The target is the phosphopantetheine binding protein from Pseudomonadota.

Target sequence: MNTTTVNQARDIVKKSIIDVLEIEEINNNDDFFNVGGCSLTALDVIEKINEQTGKKIPLREFLSDPTPDALAEILCDMKQ

Starting nanobody binder, numbered sequentially along the chain: QVQLVESGGGLVQAGGSLRLSCAASGSVSSIKIMGWYRQAPGKERELVAAIFISTGRQYYADSVKGRFTISRDNAKNTVYLQMNSLKPEDTAVYYCAAQIRGTGKEYWGQGTQVTVSS

This is the structural model for those sequences.
């Protein structure tokens, strides 16, 4: 991730959630569970993000604040 | 529709072992992930272990790593949870769950009680 890292990370998170849940959209502060997510689909999203970024978010951290904004910040703070 | 039937729960002494089974029937070819949740009295339901059907990739909660093993018998559409070195803290109702084709919906079994006495 480089100079646009947070925005790129957020876009990756949102697309991953959209694809896994087969929904039309998700807002930056929407809670993953409120848009139809569950712990099993969270694992799927984590794997999809890992495939694109090389970064695997621990499920516990994903579940603690499961919004695109929060997950993007986690991705930006992680090392590959 | 998918139907899940659990078996294998029971009472066991601390340090003992149990093996849970979850047989899936119905539209089983659509299952993407199968797993085990547990819920102890007064606590939130937590995902304990999961297995991705196509890749065999496994997930374990930190509290059970090294003690529990999830596996699948491809021929029987059955998922197992081998629980070793059981602790009183593992006492809970264990639920099998399945996620199909990336929807937010989960199918659940009836639950099976696991009680670990000290």
């Amino acid at each position: 991730m480089n100079t646009t890292t947070v925005n790129q990370a957020r876009d990756i998170v949102k697309k991953s959630i959209i694809d896994v849940l087969e929904i039309e959209e998700i807002n930056n502060n929407d809670d993953f569970f409120n848009v139809g997510g569950c712990s099993l689909t969270a694992l799927d999203v984590i794997e999809k993000i890992n495939e694109q970024t090389g970064k695997k978010i621990p499920l516990r951290e994903f579940l603690s604040d499961p919004t695109p904004d929060a997950l993007a910040e986690i991705l930006c703070d992680m090392k590959q | 529709q998918v139907q899940l039937v659990e078996s294998g729960g029971g009472l066991v002494q601390a340090g003992g072992s149990l093996r849970l089974s979850c047989a899936a029937s119905g539209s089983v070819s659509s299952i993407k992930i199968m797993g085990w949740y547990r819920q102890a009295p007064g606590k939130e339901r937590e995902l304990v272990a999961a297995i991705f059907i196509s890749t065999g990739r496994q997930y374990y909660a930190d509290s059970v790593k090294g003690r529990f093993t999830i596996s699948r018998d491809n021929a029987k559409n059955t998922v197992y949870l081998q629980m070793n070195s059981l602790k009183p803290e593992d006492t809970a109702v264990y639920y099998c769950a399945a996620q199909i084709r990336g929807t937010g919906k989960e199918y659940w079994g009836q639950g099976t009680q696991v009680t670990v006495s000290s």

Every structure and binding effect described here is a computational prediction rather than a measurement.

## Trial 1: positions 100, 101 and 103

Briefly: what do valine in place of Ile100, proline in place of Arg101 and serine in place of Thr103 do to binding?

Result: They are predicted to improve it.

All sit in the binder's CDR3 loop. Position 100 makes no lasting contact before or after, and position 101 still only brushes the target's Glu22. Position 103, which merely grazed the target's Leu21, now forms a backbone-to-backbone hydrogen bond with it. Proline restricts the backbone and may help shape the loop, but no single swap can take the credit. This becomes the working design.

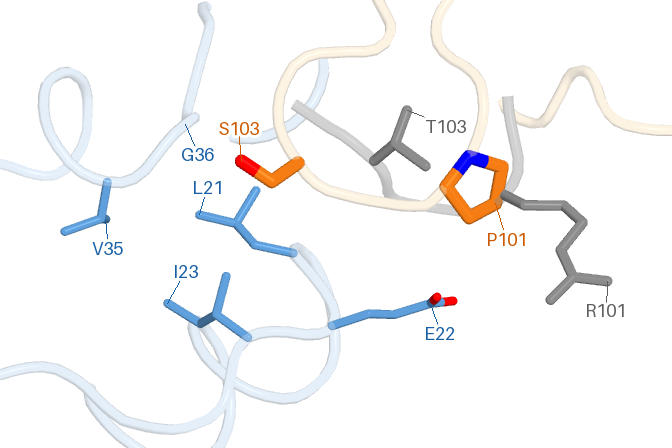
Ser103 and Pro101 near the target's Leu21, Glu22 and Val35, with old side chains gray, new ones orange and target residues blue. In every panel, a dashed line is a polar contact in that particular model; some don't hold up in repeat predictions, and the text doesn't count them.

## Trial 2: position 52

True or false: compared with the working design, serine in place of Phe52 changes binding very little.

Result: False; predicted binding deteriorates sharply.

Phe52, in CDR2, rests against Leu43 and Asp44 on a target helix. With serine, the binder has no reliable modelled placement. A small polar side chain probably cannot cover the surface that the ring did.

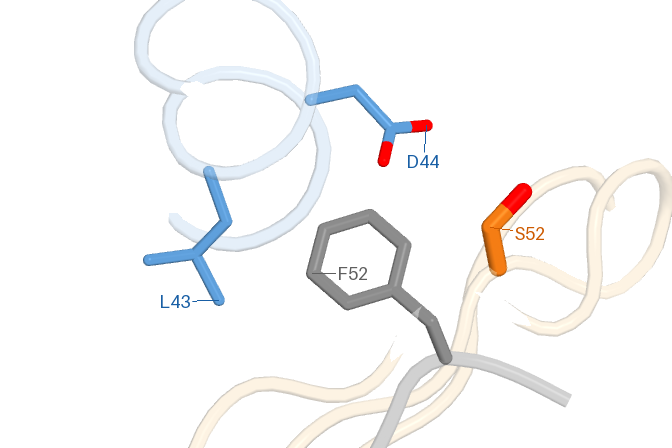
Serine in place of Phe52, with the target's Leu43 and Asp44.

## Trial 3: positions 50, 52 and 57

Do glycine in place of Ala50, valine in place of Phe52 and tyrosine in place of Arg57 strengthen binding?

Result: No, predicted binding gets much weaker.

In CDR2, Ala50 lightly touches the target's Leu40 and Leu43, Phe52 covers Leu43 and Asp44, and Arg57 forms a salt bridge with Glu47. The variant finds no convincing fit. Losing the ring again is a plausible cause, though the other swaps may contribute.

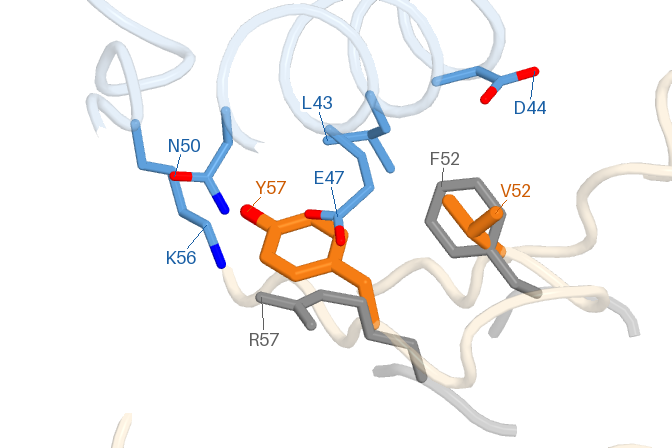
Tyr57 and Val52, with target residues including Leu43, Asp44, Glu47 and Lys56.

## Trial 4: position 52

Does tyrosine in place of Phe52 give better affinity than the working design has?

Result: No, far poorer predicted affinity.

Tyrosine keeps the ring and adds only a hydroxyl, yet the complex becomes uncertain. The spot over the target's Leu43 and Asp44 may suit that polar tip poorly, so being aromatic seems insufficient.

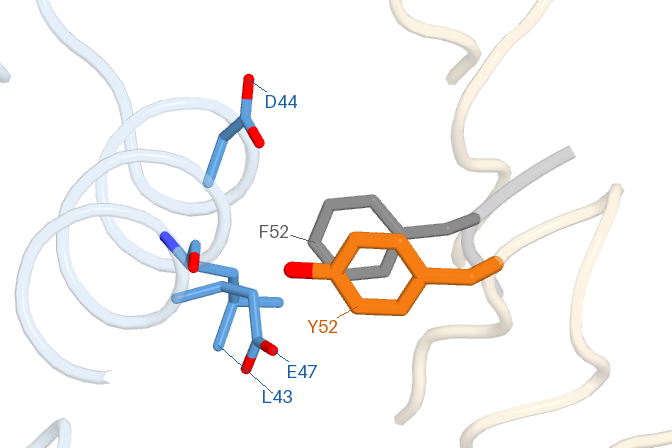
Tyrosine in place of Phe52, with the target's Leu43, Asp44 and Glu47.

## Trial 5: position 52

Briefly: how does isoleucine in place of Phe52 affect binding?

Result: It is predicted to impair it badly.

Isoleucine is hydrophobic, but branched and shorter than phenylalanine, and no dependable binding arrangement emerges. The contact with the target's Leu43 and Asp44 appears to need the right shape as well as a nonpolar surface.

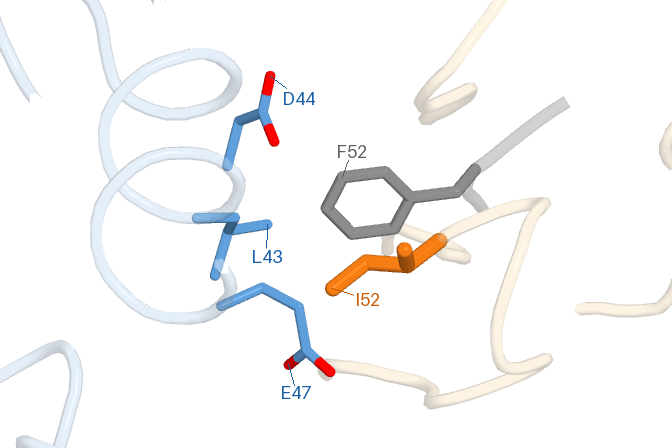
Isoleucine in place of Phe52, with the target's Leu43, Asp44 and Glu47.

## Trial 6: positions 97, 101 and 104

True or false: tyrosine in place of Ala97, serine in place of Pro101 and tyrosine in place of Gly104 together change binding very little.

Result: False; computed binding deteriorates severely.

The original CDR3 residues only skim the target, at Leu40, Glu22 and Gly36 respectively. After the swaps, the binder's position is unresolved. Large rings may crowd places that held tiny residues, and losing proline may loosen the loop, but these effects cannot be separated.

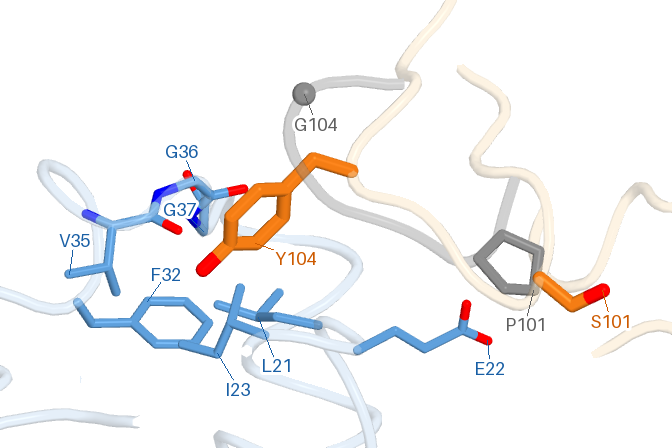
Tyr104 and Ser101, laid onto the earlier design's pose, near the target's Glu22, Val35 and Gly36.

## Trial 7: position 57

Does threonine in place of Arg57 strengthen binding to the target?

Result: Yes, it is predicted to strengthen binding.

This CDR2 arginine lies against the target's Glu47 and forms a salt bridge with it, but also sits near the positively charged Lys56. Short, neutral threonine gives up both the attraction and the repulsion, and just grazes Glu47. The salt bridge may have been worth less than the cost of holding a long side chain beside a like charge. Thr57 joins the working design.

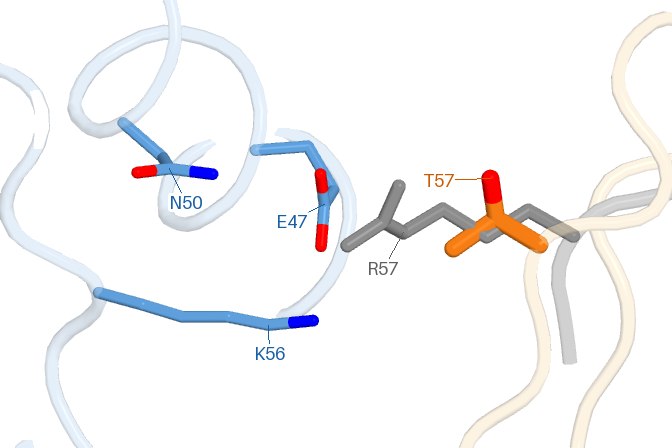
Threonine in place of Arg57, with the target's Glu47, Asn50 and Lys56.

## Trial 8: position 32

Does tyrosine in place of Lys32 give better affinity than the working design has?

Result: Yes, better predicted affinity.

Lys32, in CDR1, forms a salt bridge with the target's Asp44 while lying close to its Lys48. Tyrosine stays against Asp44 and hydrogen-bonds to it, with no charge to repel Lys48. CDR3 gains hydrogen bonds too, from Ser103 to the backbone of the target's Val35, and between the backbones of Gly104 and the target's Gly36. Relieving repulsion and seating the loop better could both help. Tyr32 is carried forward.

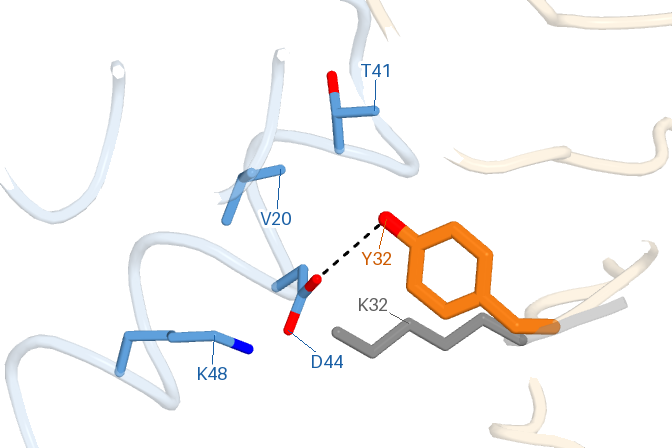
Tyrosine in place of Lys32, with the target's Val20, Thr41, Asp44 and Lys48.

## Trial 9: position 105

Briefly: what does arginine in place of Lys105 do to binding?

Result: It has essentially no predicted effect.

Neither side chain at this CDR3 position keeps up a contact with the target, and the charge is unchanged, which probably explains the indifference. The working design retains lysine.

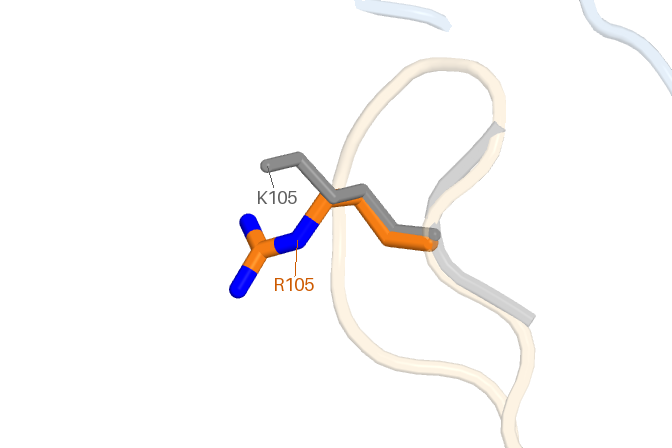
Arginine in place of Lys105, with no target residue near enough to draw.

## Trial 10: position 106

True or false: compared with the working design, valine in place of Glu106 changes binding very little.

Result: False; predicted binding drops steeply.

Glu106, late in CDR3, lies against the target's Cys38 and Leu40. Valine only just reaches them, and Ser103 loses its hydrogen bond to the target's Val35. A hydrophobic residue might seem a natural partner here, but glutamate's length may matter more.

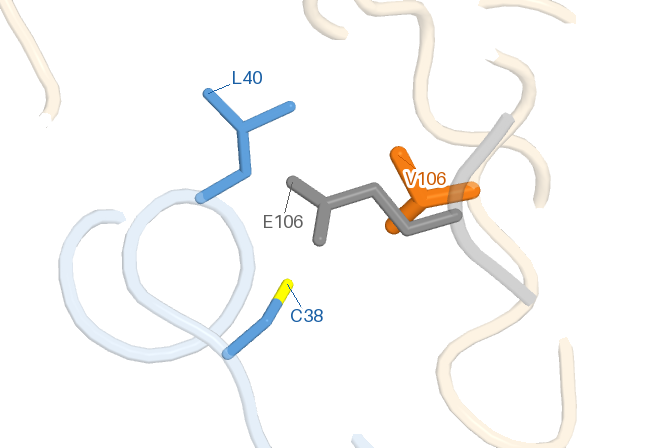
Valine in place of Glu106, with the target's Cys38 and Leu40.

## Trial 11: positions 98, 102 and 104

Do phenylalanine in place of Ala98, asparagine in place of Gly102 and histidine in place of Gly104 strengthen binding?

Result: No, modelled binding gets far weaker.

Ala98 brushes the target's Leu40, Gly102 skims Val20, Leu21, Glu22 and Thr41, and Gly104 hydrogen-bonds to Gly36, backbone to backbone. The variant has no trustworthy placement. Every swap adds bulk to CDR3 close to the target, so crowding is plausible, though no single culprit is identified.

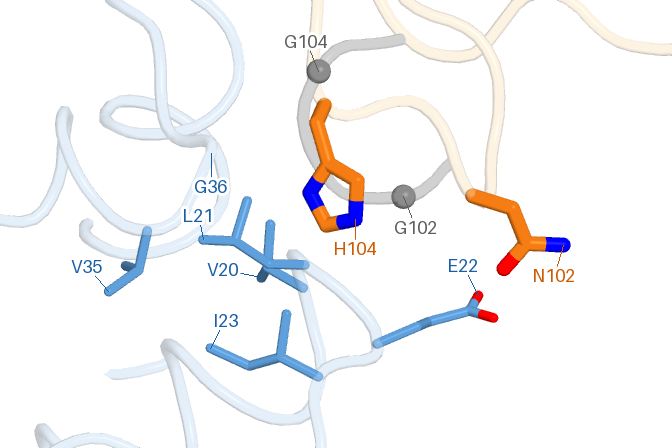
His104 and Asn102, with target residues including Leu21, Glu22, Val35 and Gly36.

## Trial 12: positions 52, 103 and 106

Do serine in place of Phe52, glutamate in place of Ser103 and arginine in place of Glu106 give better affinity than the working design has?

Result: No, much poorer predicted affinity.

Phe52 by now touches the target's Glu47 as well as Leu43 and Asp44. Ser103 hydrogen-bonds to the backbone at Leu21 and Val35, and Glu106 meets Cys38 and Leu40. With all of them changed, no clear complex emerges. Ser52 was damaging alone earlier, so this says little about the other swaps.

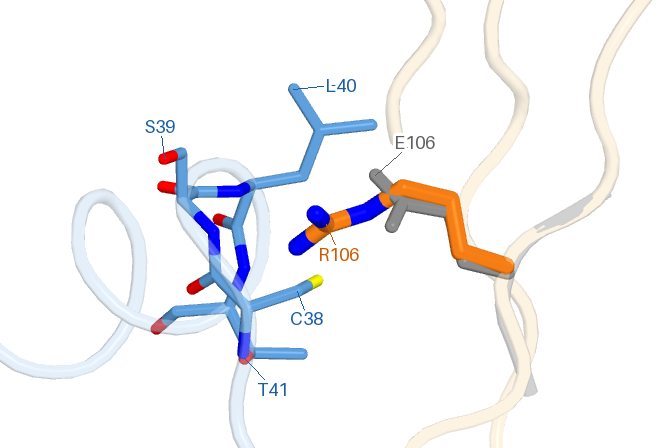
Arg106, laid onto the earlier design's pose, with the target's Cys38, Ser39, Leu40 and Thr41.

## Trial 13: position 102

Briefly: how does phenylalanine in place of Gly102 affect binding?

Result: It is predicted to impair it severely.

Glycine's light touches around the target's Leu21 give way to a ring pressed against Glu22. Meanwhile, Ser103 and Gly104 lose their hydrogen bonds to the target's Leu21, Val35 and Gly36. The new contact apparently comes at the price of displacing CDR3.

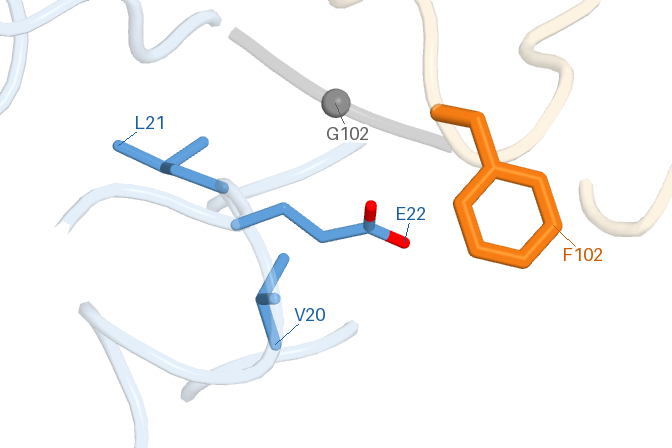
Phenylalanine in place of Gly102, with the target's Val20, Leu21 and Glu22.

## Trial 14: positions 33, 98 and 102

True or false: lysine in place of Ile33, valine in place of Ala98 and threonine in place of Gly102 together change binding very little.

Result: False; predicted binding deteriorates greatly.

Ile33, in CDR1, nestles against the target's Leu40, which Ala98 also grazes, while Gly102 lies near Leu21. The variant cannot be placed with confidence. A charge beside leucine could be costly, as could branched side chains in CDR3, and their shares are unknown.

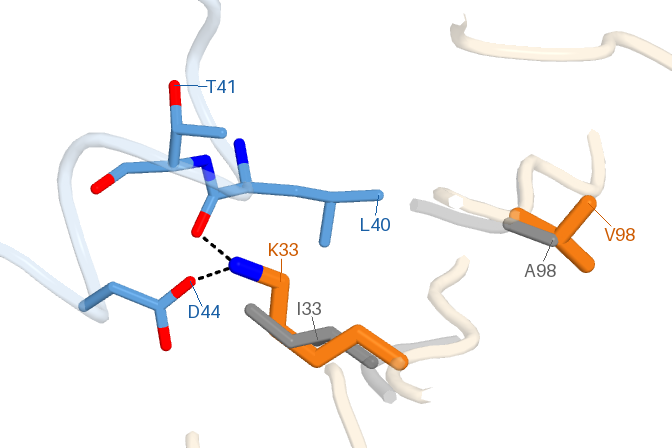
Lys33 and Val98, with the target's Leu40, Thr41 and Asp44.

## Trial 15: position 98

Does isoleucine in place of Ala98 strengthen binding to the target?

Result: No, computed binding gets much weaker.

Isoleucine makes only the same glancing contact with the target's Leu40 as alanine. Further along CDR3, Ser103 and Gly104 lose their hydrogen bonds to the target's backbone. Extra bulk at the loop's base probably shifts its tip.

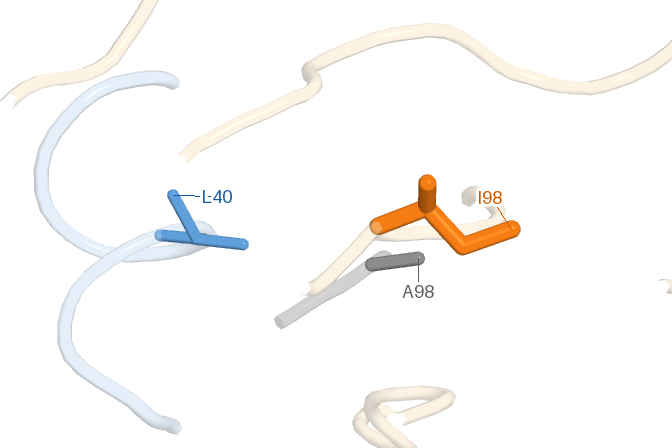
Isoleucine in place of Ala98, with the target's Leu40.

## Trial 16: position 102

Does proline in place of Gly102 give better affinity than the working design has?

Result: No, far poorer predicted affinity.

Of glycine's light contacts, only the target's Glu22 remains. Ser103 loses its hydrogen bond to the target's Leu21, and Tyr32 loses its hold on Asp44. Together with the phenylalanine result, this suggests that the loop needs glycine's small size or backbone freedom here.

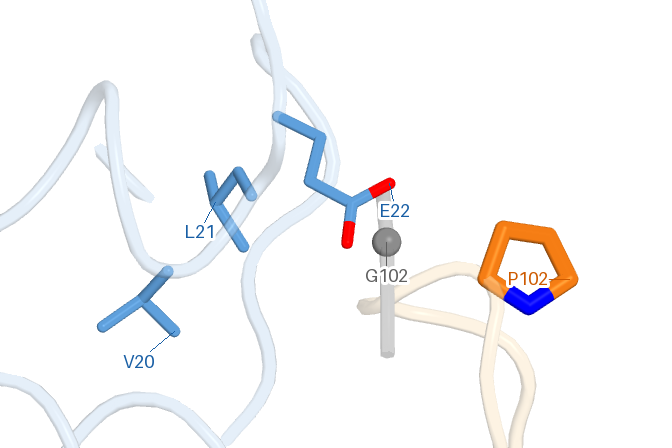
Proline in place of Gly102, with the target's Val20, Leu21 and Glu22.

## Trial 17: position 52

Briefly: what does lysine in place of Phe52 do to binding?

Result: It is predicted to impair it heavily.

Lysine could in principle pair with the target's Asp44 or Glu47, but no credible docking appears. A flexible, charged chain seems a poor substitute for a flat ring spanning those residues and Leu43.

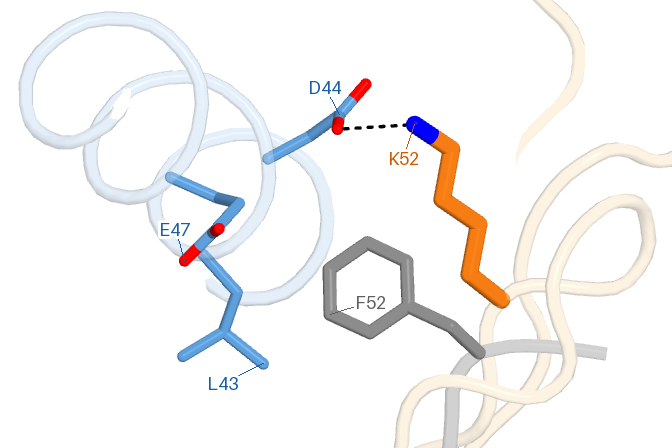
Lysine in place of Phe52, with the target's Leu43, Asp44 and Glu47.

## Trial 18: position 52

True or false: in the working design that now carries Tyr32 and Thr57, tyrosine in place of Phe52 changes binding very little.

Result: False; predicted binding deteriorates, though less drastically than in trial 4.

Tyrosine hydrogen-bonds to the target's Asp44 but gives up phenylalanine's snug fit against Leu43, Asp44 and Glu47. Glu106 also loses its close contact with the target's Leu40. The hydrogen bond apparently does not repay the lost packing, and Phe52 stays.

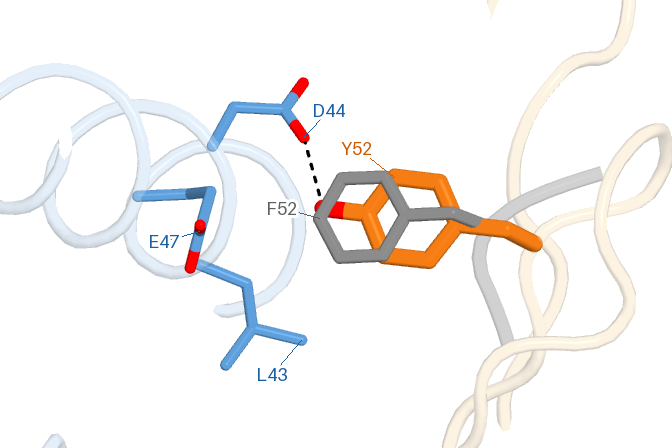
Tyrosine in place of Phe52, with the target's Leu43, Asp44 and Glu47.

## What the target wants

The best design overall comes from trial 8 and carries Tyr32, Thr57, Val100, Pro101 and Ser103. It is predicted to bind far better than the starting design, with a confidently modelled interface.

Final sequence: QVQLVESGGGLVQAGGSLRLSCAASGSVSSIYIMGWYRQAPGKERELVAAIFISTGTQYYADSVKGRFTISRDNAKNTVYLQMNSLKPEDTAVYYCAAQVPGSGKEYWGQGTQVTVSS

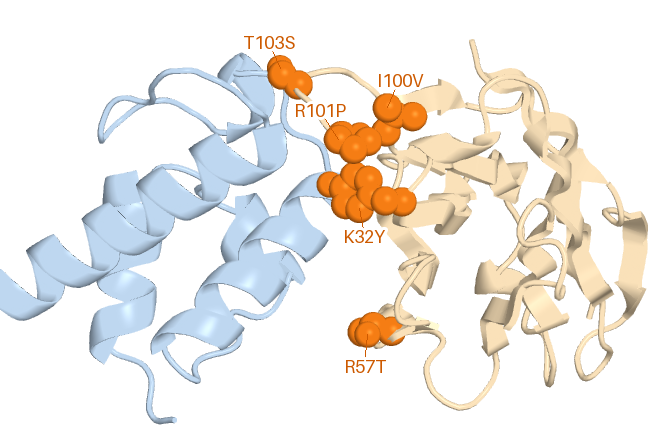
The final complex, with the target pale blue, the binder pale orange and side chains that differ from the start as orange spheres.

The predictions favor a binder that covers the target's helical Leu40 and Leu43, largely with hydrophobic and aromatic side chains. The binder's Ile33, Tyr37, Leu47, Gln99 and Glu106 surround Leu40, while its Leu47, Phe52 and Tyr59 meet Leu43. Its Asp62 adds a salt bridge to the target's Arg60. Of these binder positions, only 52 and 106 were tested alone. Phenylalanine beats every alternative tried at 52, and glutamate beats the shorter valine at 106.

Near the target's Asp44 and Glu47, the predictions favor neutral partners: a hydrogen-bonding tyrosine at binder position 32 and a small threonine at 57. Positive charges there form salt bridges but also approach the target's lysines.

In CDR3, they favor a compact loop, with small residues at 98 and 102 and with Ser103 and Gly104 hydrogen-bonded to the target's backbone at Leu21, Val35 and Gly36. The swaps to avoid are those that replace Phe52, shorten Glu106, or enlarge Ala98 or Gly102, even when they offer a new contact.